# Editing an antibody Fv against a cupin domain

The target is a Cupin type-2 domain-containing protein from Chloroflexota.

Target sequence: MPIQAKNSEVSARSIKVVEGKETHGDIRMKLMMSGDQMNMLEIKYAPGAGAPLHIHQHETVCYVVEGKVRITVGEEVFELGAGDSCIHPAGIPHGIEGVEQATVLEIKSPAQAIEQFLGTTS

Starting heavy and light chains, each numbered sequentially: VH: EVQLVESGGGLVRPGRSLRLSCTVSGFTSDNYITSWVRQAPGKGLEWISFILSSGGSETKEYAASVKGRFTISRDDSKNIAYLQMNSLKTEDTAVYYCTRLEYWYDGEIFLIEKIVWGQGTTVTVSS VL: DIQMTQSPSSLSASVGDRVTITCRTSQDILAFLAWYQQKPGKAPKLLIFDIDELDTGVPSRFSGSGSGTVFTLTISSLQPEDFAAYYCQQLKEAPYTFGQGTRLEIK

The two are predicted to dock like this:
């Protein structure tokens, strides 16, 4: 596994589905680092872009690099701007939406087995 | 560059068995799904089976048309996937392709990084 | 099983034409849709995945669109090398079914 990444050399990908639910608007993601215990993503939200409320079994720490986002965690809704952070606890419904063009850094842990995803097969 | 080479095709009588191999070289990921897809003469593509690559996992799935007769497996030390085809029927006559889907998954986002196909190996089942 | 139906089944077109191929699914497949090109005697080649993401090296005249149960592949200006068979595939759940194919011919 690589131990460093140059941001300009990492390809961005459109994020259209999160935990079996379609996203809204333009969301672009770069997988900056991937380790055995955690992953680091850079995510860019167009204004109004976001994902519906969803639940996952890993914990996510978010840091807003630039712009502004609206975040839902459980019943709480709040806005974060550049320099702000939050945590999405495992098992708690959460969502995020760009209020304006925004860049968010996400760190996720622990890794999840792909069989969980593939278990949606009938 | 990832390359897949199928082998083991041939002419066999109905009711017999045949084992196909898919040898992988040049791979760049430990996270992948290996599939077999077949194409009967003059027909479209039919997905048959997959096997997951994750370490000790042997998650597998089969199309109804082959379930119970075909078995997918892998040997990670040799980077080979196999398709054991038992009780062959004339309807199994096709070109058999091995495919490899390299992915990234973090518990909520699934991304396809690459899908690669082999050149195919021909299986003919006739009396 | 998720049924995939392509239309048209065959199509004649001239170099320079704009062509659209439609793939309809029996269930919502979210964004898990791929398009392949297959020339006679050759293995299929990936063109597009995730509805609209071009595979590396695929010319920009190819594009994909759609959502839910209806998806399209568009070739904006046909070139001689584009005359081939085209298949859609859903990757939402096994069996990962293909459309029946669309044969694109010169005429």

Every structure and effect on binding described here comes from computation, not experiment.

## The heavy-chain loops

Q: Is the heavy L52R variant predicted to be better than the starting design, worse, or tied?

A: Tied, so the start remains the running best. In CDR-H2, leucine lies against target I114, E115 and L118, while arginine only grazes target E115 and Q116 and forms no salt bridge. Heavy F110 picks up target L118, which may offset some of the lost packing.

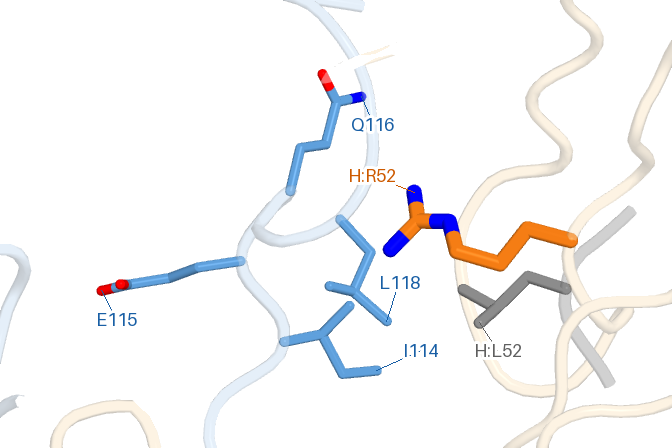
Heavy L52R beside target I114, E115, Q116 and L118, with the old side chain gray, the new one orange and target residues blue. Only one of the repeated predictions is pictured each time, with dashes for its possible hydrogen bonds; the text follows the consensus of the predictions, so the two can differ.

Q: Suppose someone claims that heavy D106Y improves predicted binding. Do you agree?

A: Disagree; it is modelled to bind worse. This CDR-H3 aspartate makes a salt bridge with target K108 and a backbone hydrogen bond to target H58. Tyrosine gives up both and settles against target M29, L31 and L41. Heavy W104 and L111 lose contacts in that same patch, suggesting that the large ring crowds its neighbours.

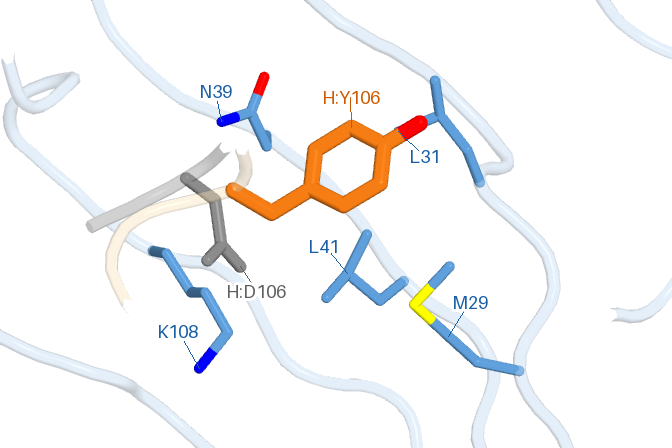
Heavy D106Y with target M29, L31, N39, L41 and K108.

## CDR-L1 and the target's N-terminal stretch

Q: Does the light F32Y variant lose predicted affinity?

A: No, it is predicted to gain affinity and becomes the running best. Both rings sit in CDR-L1 against target V17 and F117. The added hydroxyl finds no new hydrogen bond with the target, and heavy E108 loses one to target H58, so the contacts do not explain the gain.

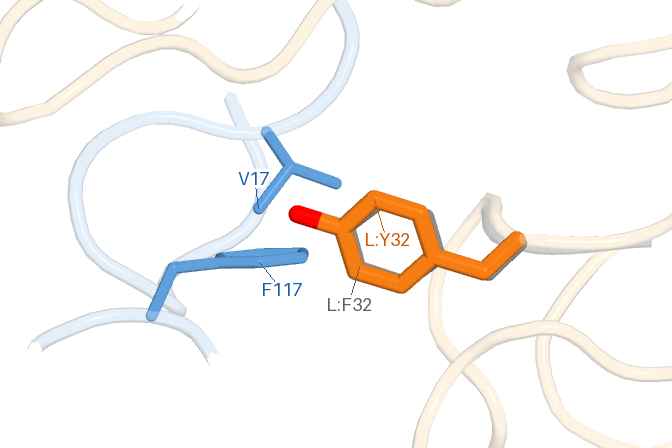
Light F32Y with target V17 and F117.

Q: True or false: heavy S54V + E108S + I112Y would cost some predicted binding.

A: True, computed binding falls. Heavy E108 in CDR-H3 hydrogen-bonds to target H54 and H56 and pairs with target K108. Serine is too short for that reach and engages only target E19. Heavy V54 loses a faint CDR-H2 contact, and heavy Y112 keeps the backbone bond to target R13. The shortened side chain is the likeliest cause, though it is not tested alone.

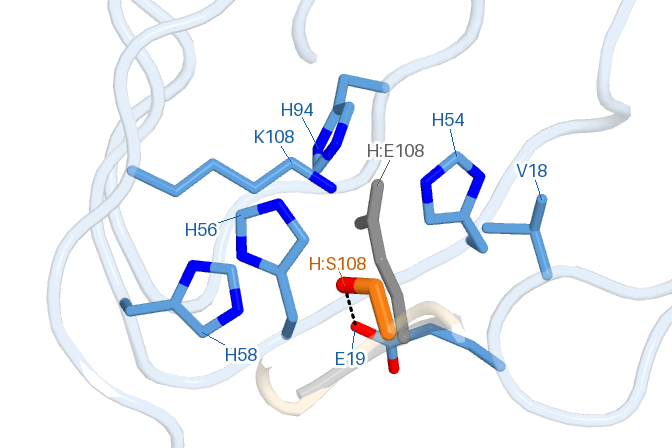
Heavy E108S with target V18, E19, H54, H56, H58, H94 and K108.

Q: Is heavy I33Y + light A31R + light E53L likely to harm binding?

A: Yes, the prediction is that it does. Light R31 in CDR-L1 brings a positive charge close to target K16. Light L53 in CDR-L2 rests on target R13 but gives up a salt bridge to that same lysine and a hydrogen bond to the backbone of target S14. Heavy Y33 in CDR-H1 merely brushes the target. Together, the light-chain edits plausibly make a poorer match for this basic stretch.

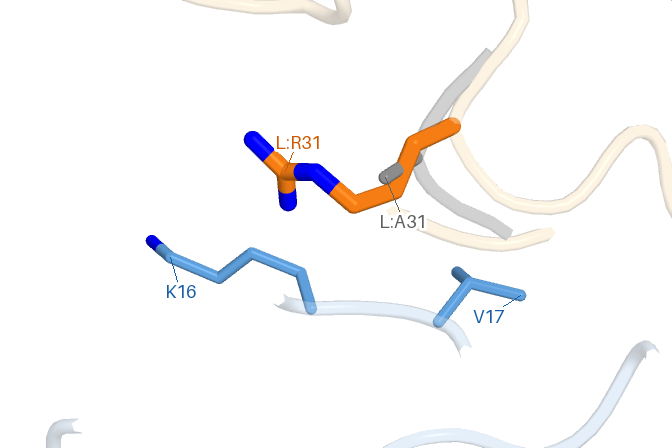
Light A31R with target K16 and V17.

## CDR-H3 from heavy 103 to 106

Q: Consider heavy Y105G. Does it raise, lower or preserve modelled binding?

A: It preserves it, and the running best stands. Tyrosine covers target Q112, A113, I114 and F117, whereas glycine hardly reaches them. Heavy E108 engages the target histidines more fully, which may compensate. A side chain with many contacts can still be dispensable.

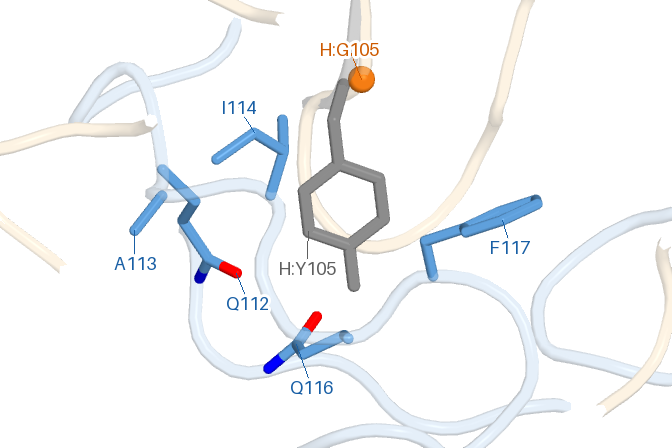
Heavy Y105G with target Q112, A113, I114, Q116 and F117.

Q: Better, worse or tied: where does the prediction put heavy L52R + Y103L + Y105Q?

A: Worse. Heavy R52 and Q105 only skim the surface their predecessors covered, and heavy 103 shifts from target I114 to F117. Heavy L52R and removal of the heavy Y105 ring were each tolerated, so suspicion falls on heavy Y103L, although the combined loss of packing could also be responsible.

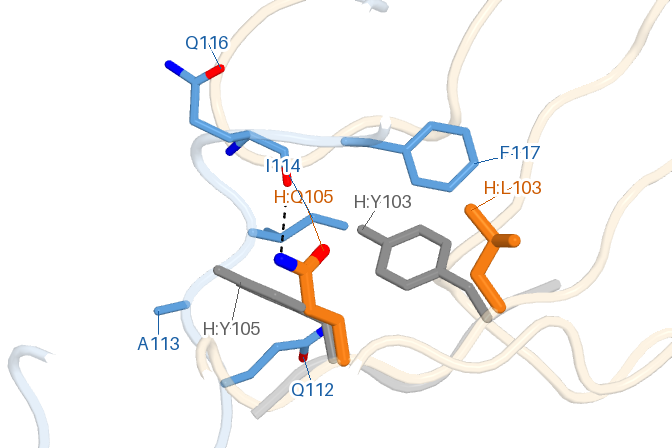
Heavy Y105Q and Y103L with target Q112, A113, I114, Q116 and F117.

Q: Would you agree that heavy D106H is predicted to outbind the running best?

A: No; it comes out about equal and is not kept. The salt bridge to target K108 disappears, but histidine hydrogen-bonds to target N39 and the backbones of target P110 and A111, while lying against target H58 and K108. Unlike tyrosine, it stays in the polar site and finds new partners. Negative charge therefore seems optional here.

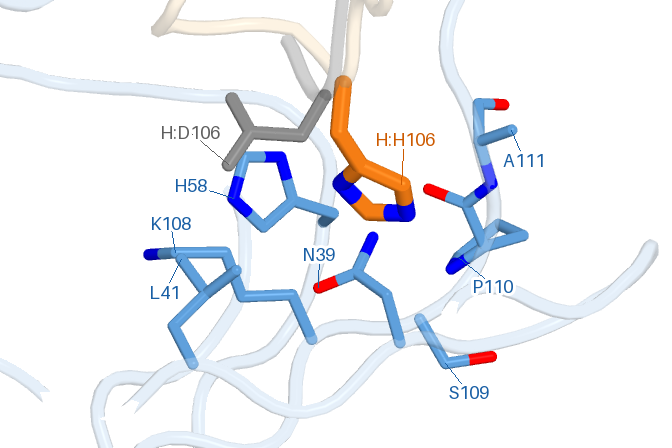
Heavy D106H with target N39, L41, H58, K108, S109, P110 and A111.

Q: Does heavy Y103L alone lose computed affinity?

A: Yes, predicted affinity drops. Leucine still touches target I114, but heavy L111 loses target R13 and light Y32 loses target F117. The aromatic ring may help hold the surrounding loops in place, which would also fit the loss in the earlier variant containing this edit.

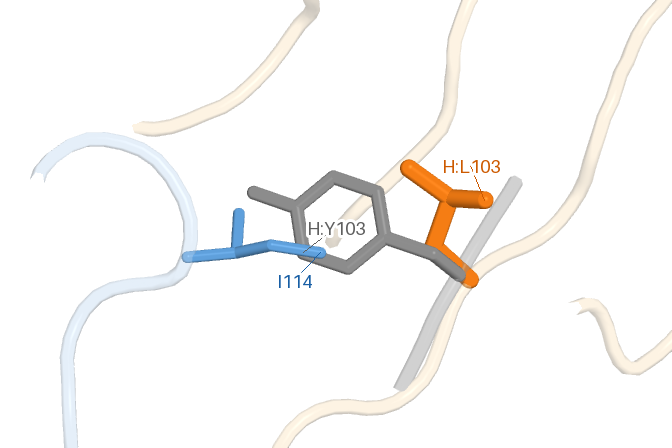
Heavy Y103L with target I114.

## Around target F117 and L118

Q: True or false: heavy L52R + Y103F + F110G would weaken modelled binding.

A: False; it is predicted to bind better, and all three edits enter the running best. Heavy R52 now hydrogen-bonds to the backbones of target F117 and L118. Heavy F103 stays aromatic and contacts both target I114 and F117. Heavy G110 gives up the CDR-H3 ring that lay on those two residues, and heavy L101 gains target L118.

Since the arginine alone only tied, removing the heavy F110 ring may let the target's tail settle where arginine can reach it. No single edit can be credited.

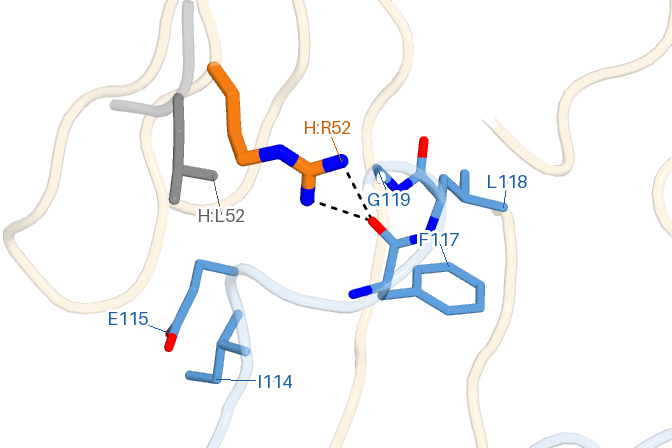
Heavy L52R with target I114, E115, F117, L118 and G119.

Q: Should we expect heavy G107D + G110F + K114E + light Y96F to be harmful?

A: Yes, it is computed to bind worse. In CDR-H3, heavy D107 adds contact with target H56, while heavy 114 has no stable target partner either way. The restored heavy F110 covers target I114, F117 and L118, but heavy L101 and F103 lose their hold on the last two. Light F96 in CDR-L3 loses the hydrogen bond to the backbone of target L118 and most of its packing. Renewed crowding is plausible, but four edits share the result.

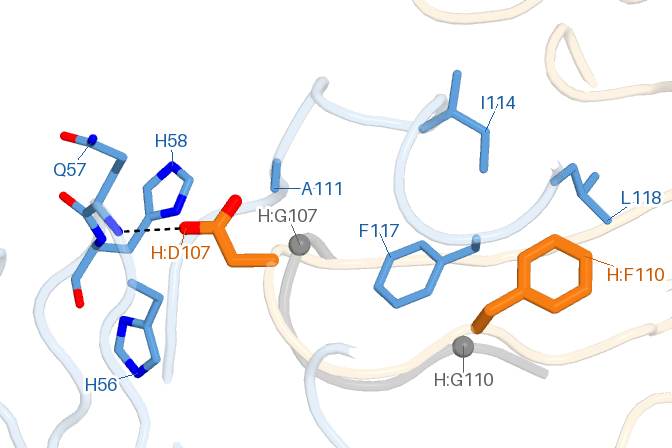
Heavy G107D and G110F with target H56, Q57, H58, A111, I114, F117 and L118.

Q: Take heavy I33L + heavy S57G + light D50T + light Y96F. Does predicted binding rise, fall or hold?

A: It rises, and this variant becomes the running best. Light F96 again lacks the hydrogen bond, but now sits against target L118 and G119. Heavy L33 loosens its contact with target L118, heavy G57 drops a faint one with target E115, and light T50 in CDR-L2 gives up a salt bridge to target R13 and a backbone bond to target K16.

The gains lie mostly elsewhere: heavy F50 meets target G119, and heavy R52 and G56 engage target Q116. A better fit of CDR-H2 to the tail may outweigh the losses. Light Y96F appears in both a loss and a gain, so its own effect is unresolved.

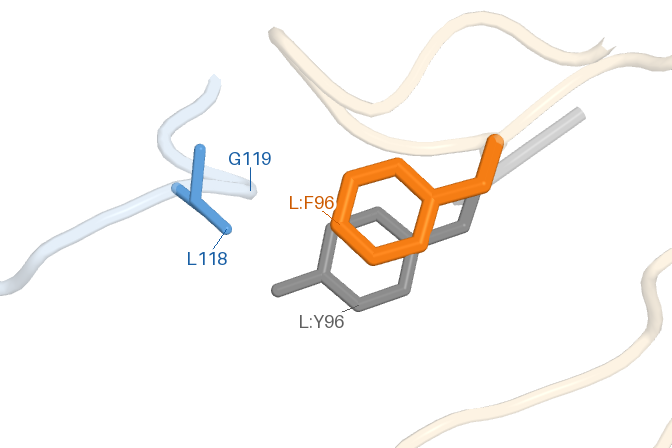
Light Y96F with target L118 and G119.

## The histidine cluster and CDR-L1

Q: Which label fits the prediction for heavy E108Q: better, worse or tied?

A: Tied, so glutamate stays. Glutamine loses the salt bridge to target K108 and the bond to target H54, but hydrogen-bonds to target E19, H56 and K108. It also removes a like-charge approach to target E19. Taken with the serine variant, this suggests that reach and hydrogen bonding matter more than charge.

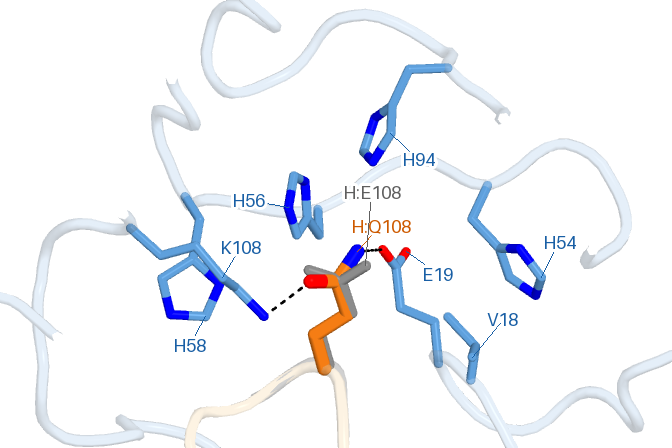
Heavy E108Q with target V18, E19, H54, H56, H58, H94 and K108.

Q: The claim is that light Y32M binds better in the model. Agree or disagree?

A: Disagree; predicted binding is weaker. Tyrosine spans target V17, F117 and L118, whereas methionine keeps only the last two. Light L30 also loses target V17 and E22, and heavy R52 loses its bond to target F117. A rigid ring probably bridges these two target segments better than a flexible chain.

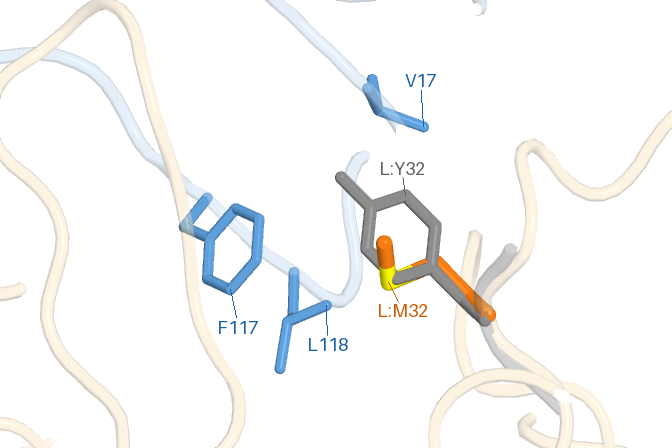
Light Y32M with target V17, F117 and L118.

## What this target wants

The best design overall carries heavy I33L + L52R + S57G + Y103F + F110G and light F32Y + D50T + Y96F. It is predicted to bind far better than the start, with a confidently modelled interface.

Final sequences: VH: EVQLVESGGGLVRPGRSLRLSCTVSGFTSDNYLTSWVRQAPGKGLEWISFIRSSGGGETKEYAASVKGRFTISRDDSKNIAYLQMNSLKTEDTAVYYCTRLEFWYDGEIGLIEKIVWGQGTTVTVSS VL: DIQMTQSPSSLSASVGDRVTITCRTSQDILAYLAWYQQKPGKAPKLLIFTIDELDTGVPSRFSGSGSGTVFTLTISSLQPEDFAAYYCQQLKEAPFTFGQGTRLEIK

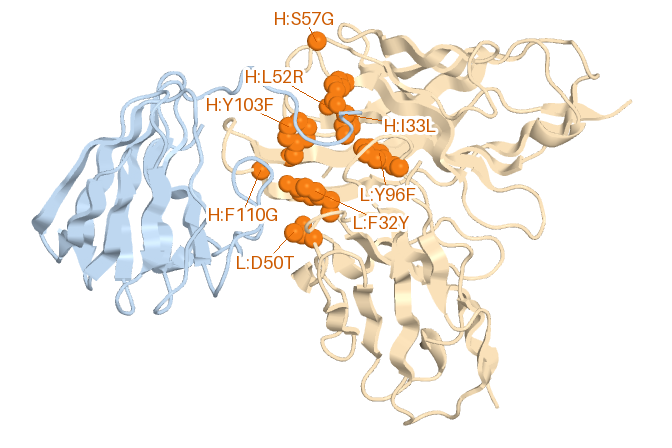
The whole final complex, with the target pale blue, the binder pale orange and side chains that differ from the start as orange spheres.

Around target F117 and L118, the predictions favor aromatic rings at heavy 103 and light 32, with tyrosine preferred at the latter. They also favor arginine at heavy 52, bonded to the target backbone, when accompanied by phenylalanine at heavy 103 and glycine at heavy 110. The ring at heavy 105 appears optional.

Near the target histidines and K108, they favor polar side chains that fit: aspartate or histidine at heavy 106, and glutamate or glutamine at heavy 108. Heavy W104 covers target L31, N39 and L41, and acidic heavy E113, light D52 and light E53 pair with target R13 and K16, though none of these is tested alone.

The predictions disfavor tyrosine at heavy 106, leucine at heavy 103 and methionine at light 32. Less certainly, since the evidence comes from combined edits, they argue against shortening heavy 108, restoring bulk at heavy 110 and placing positive charge beside target K16.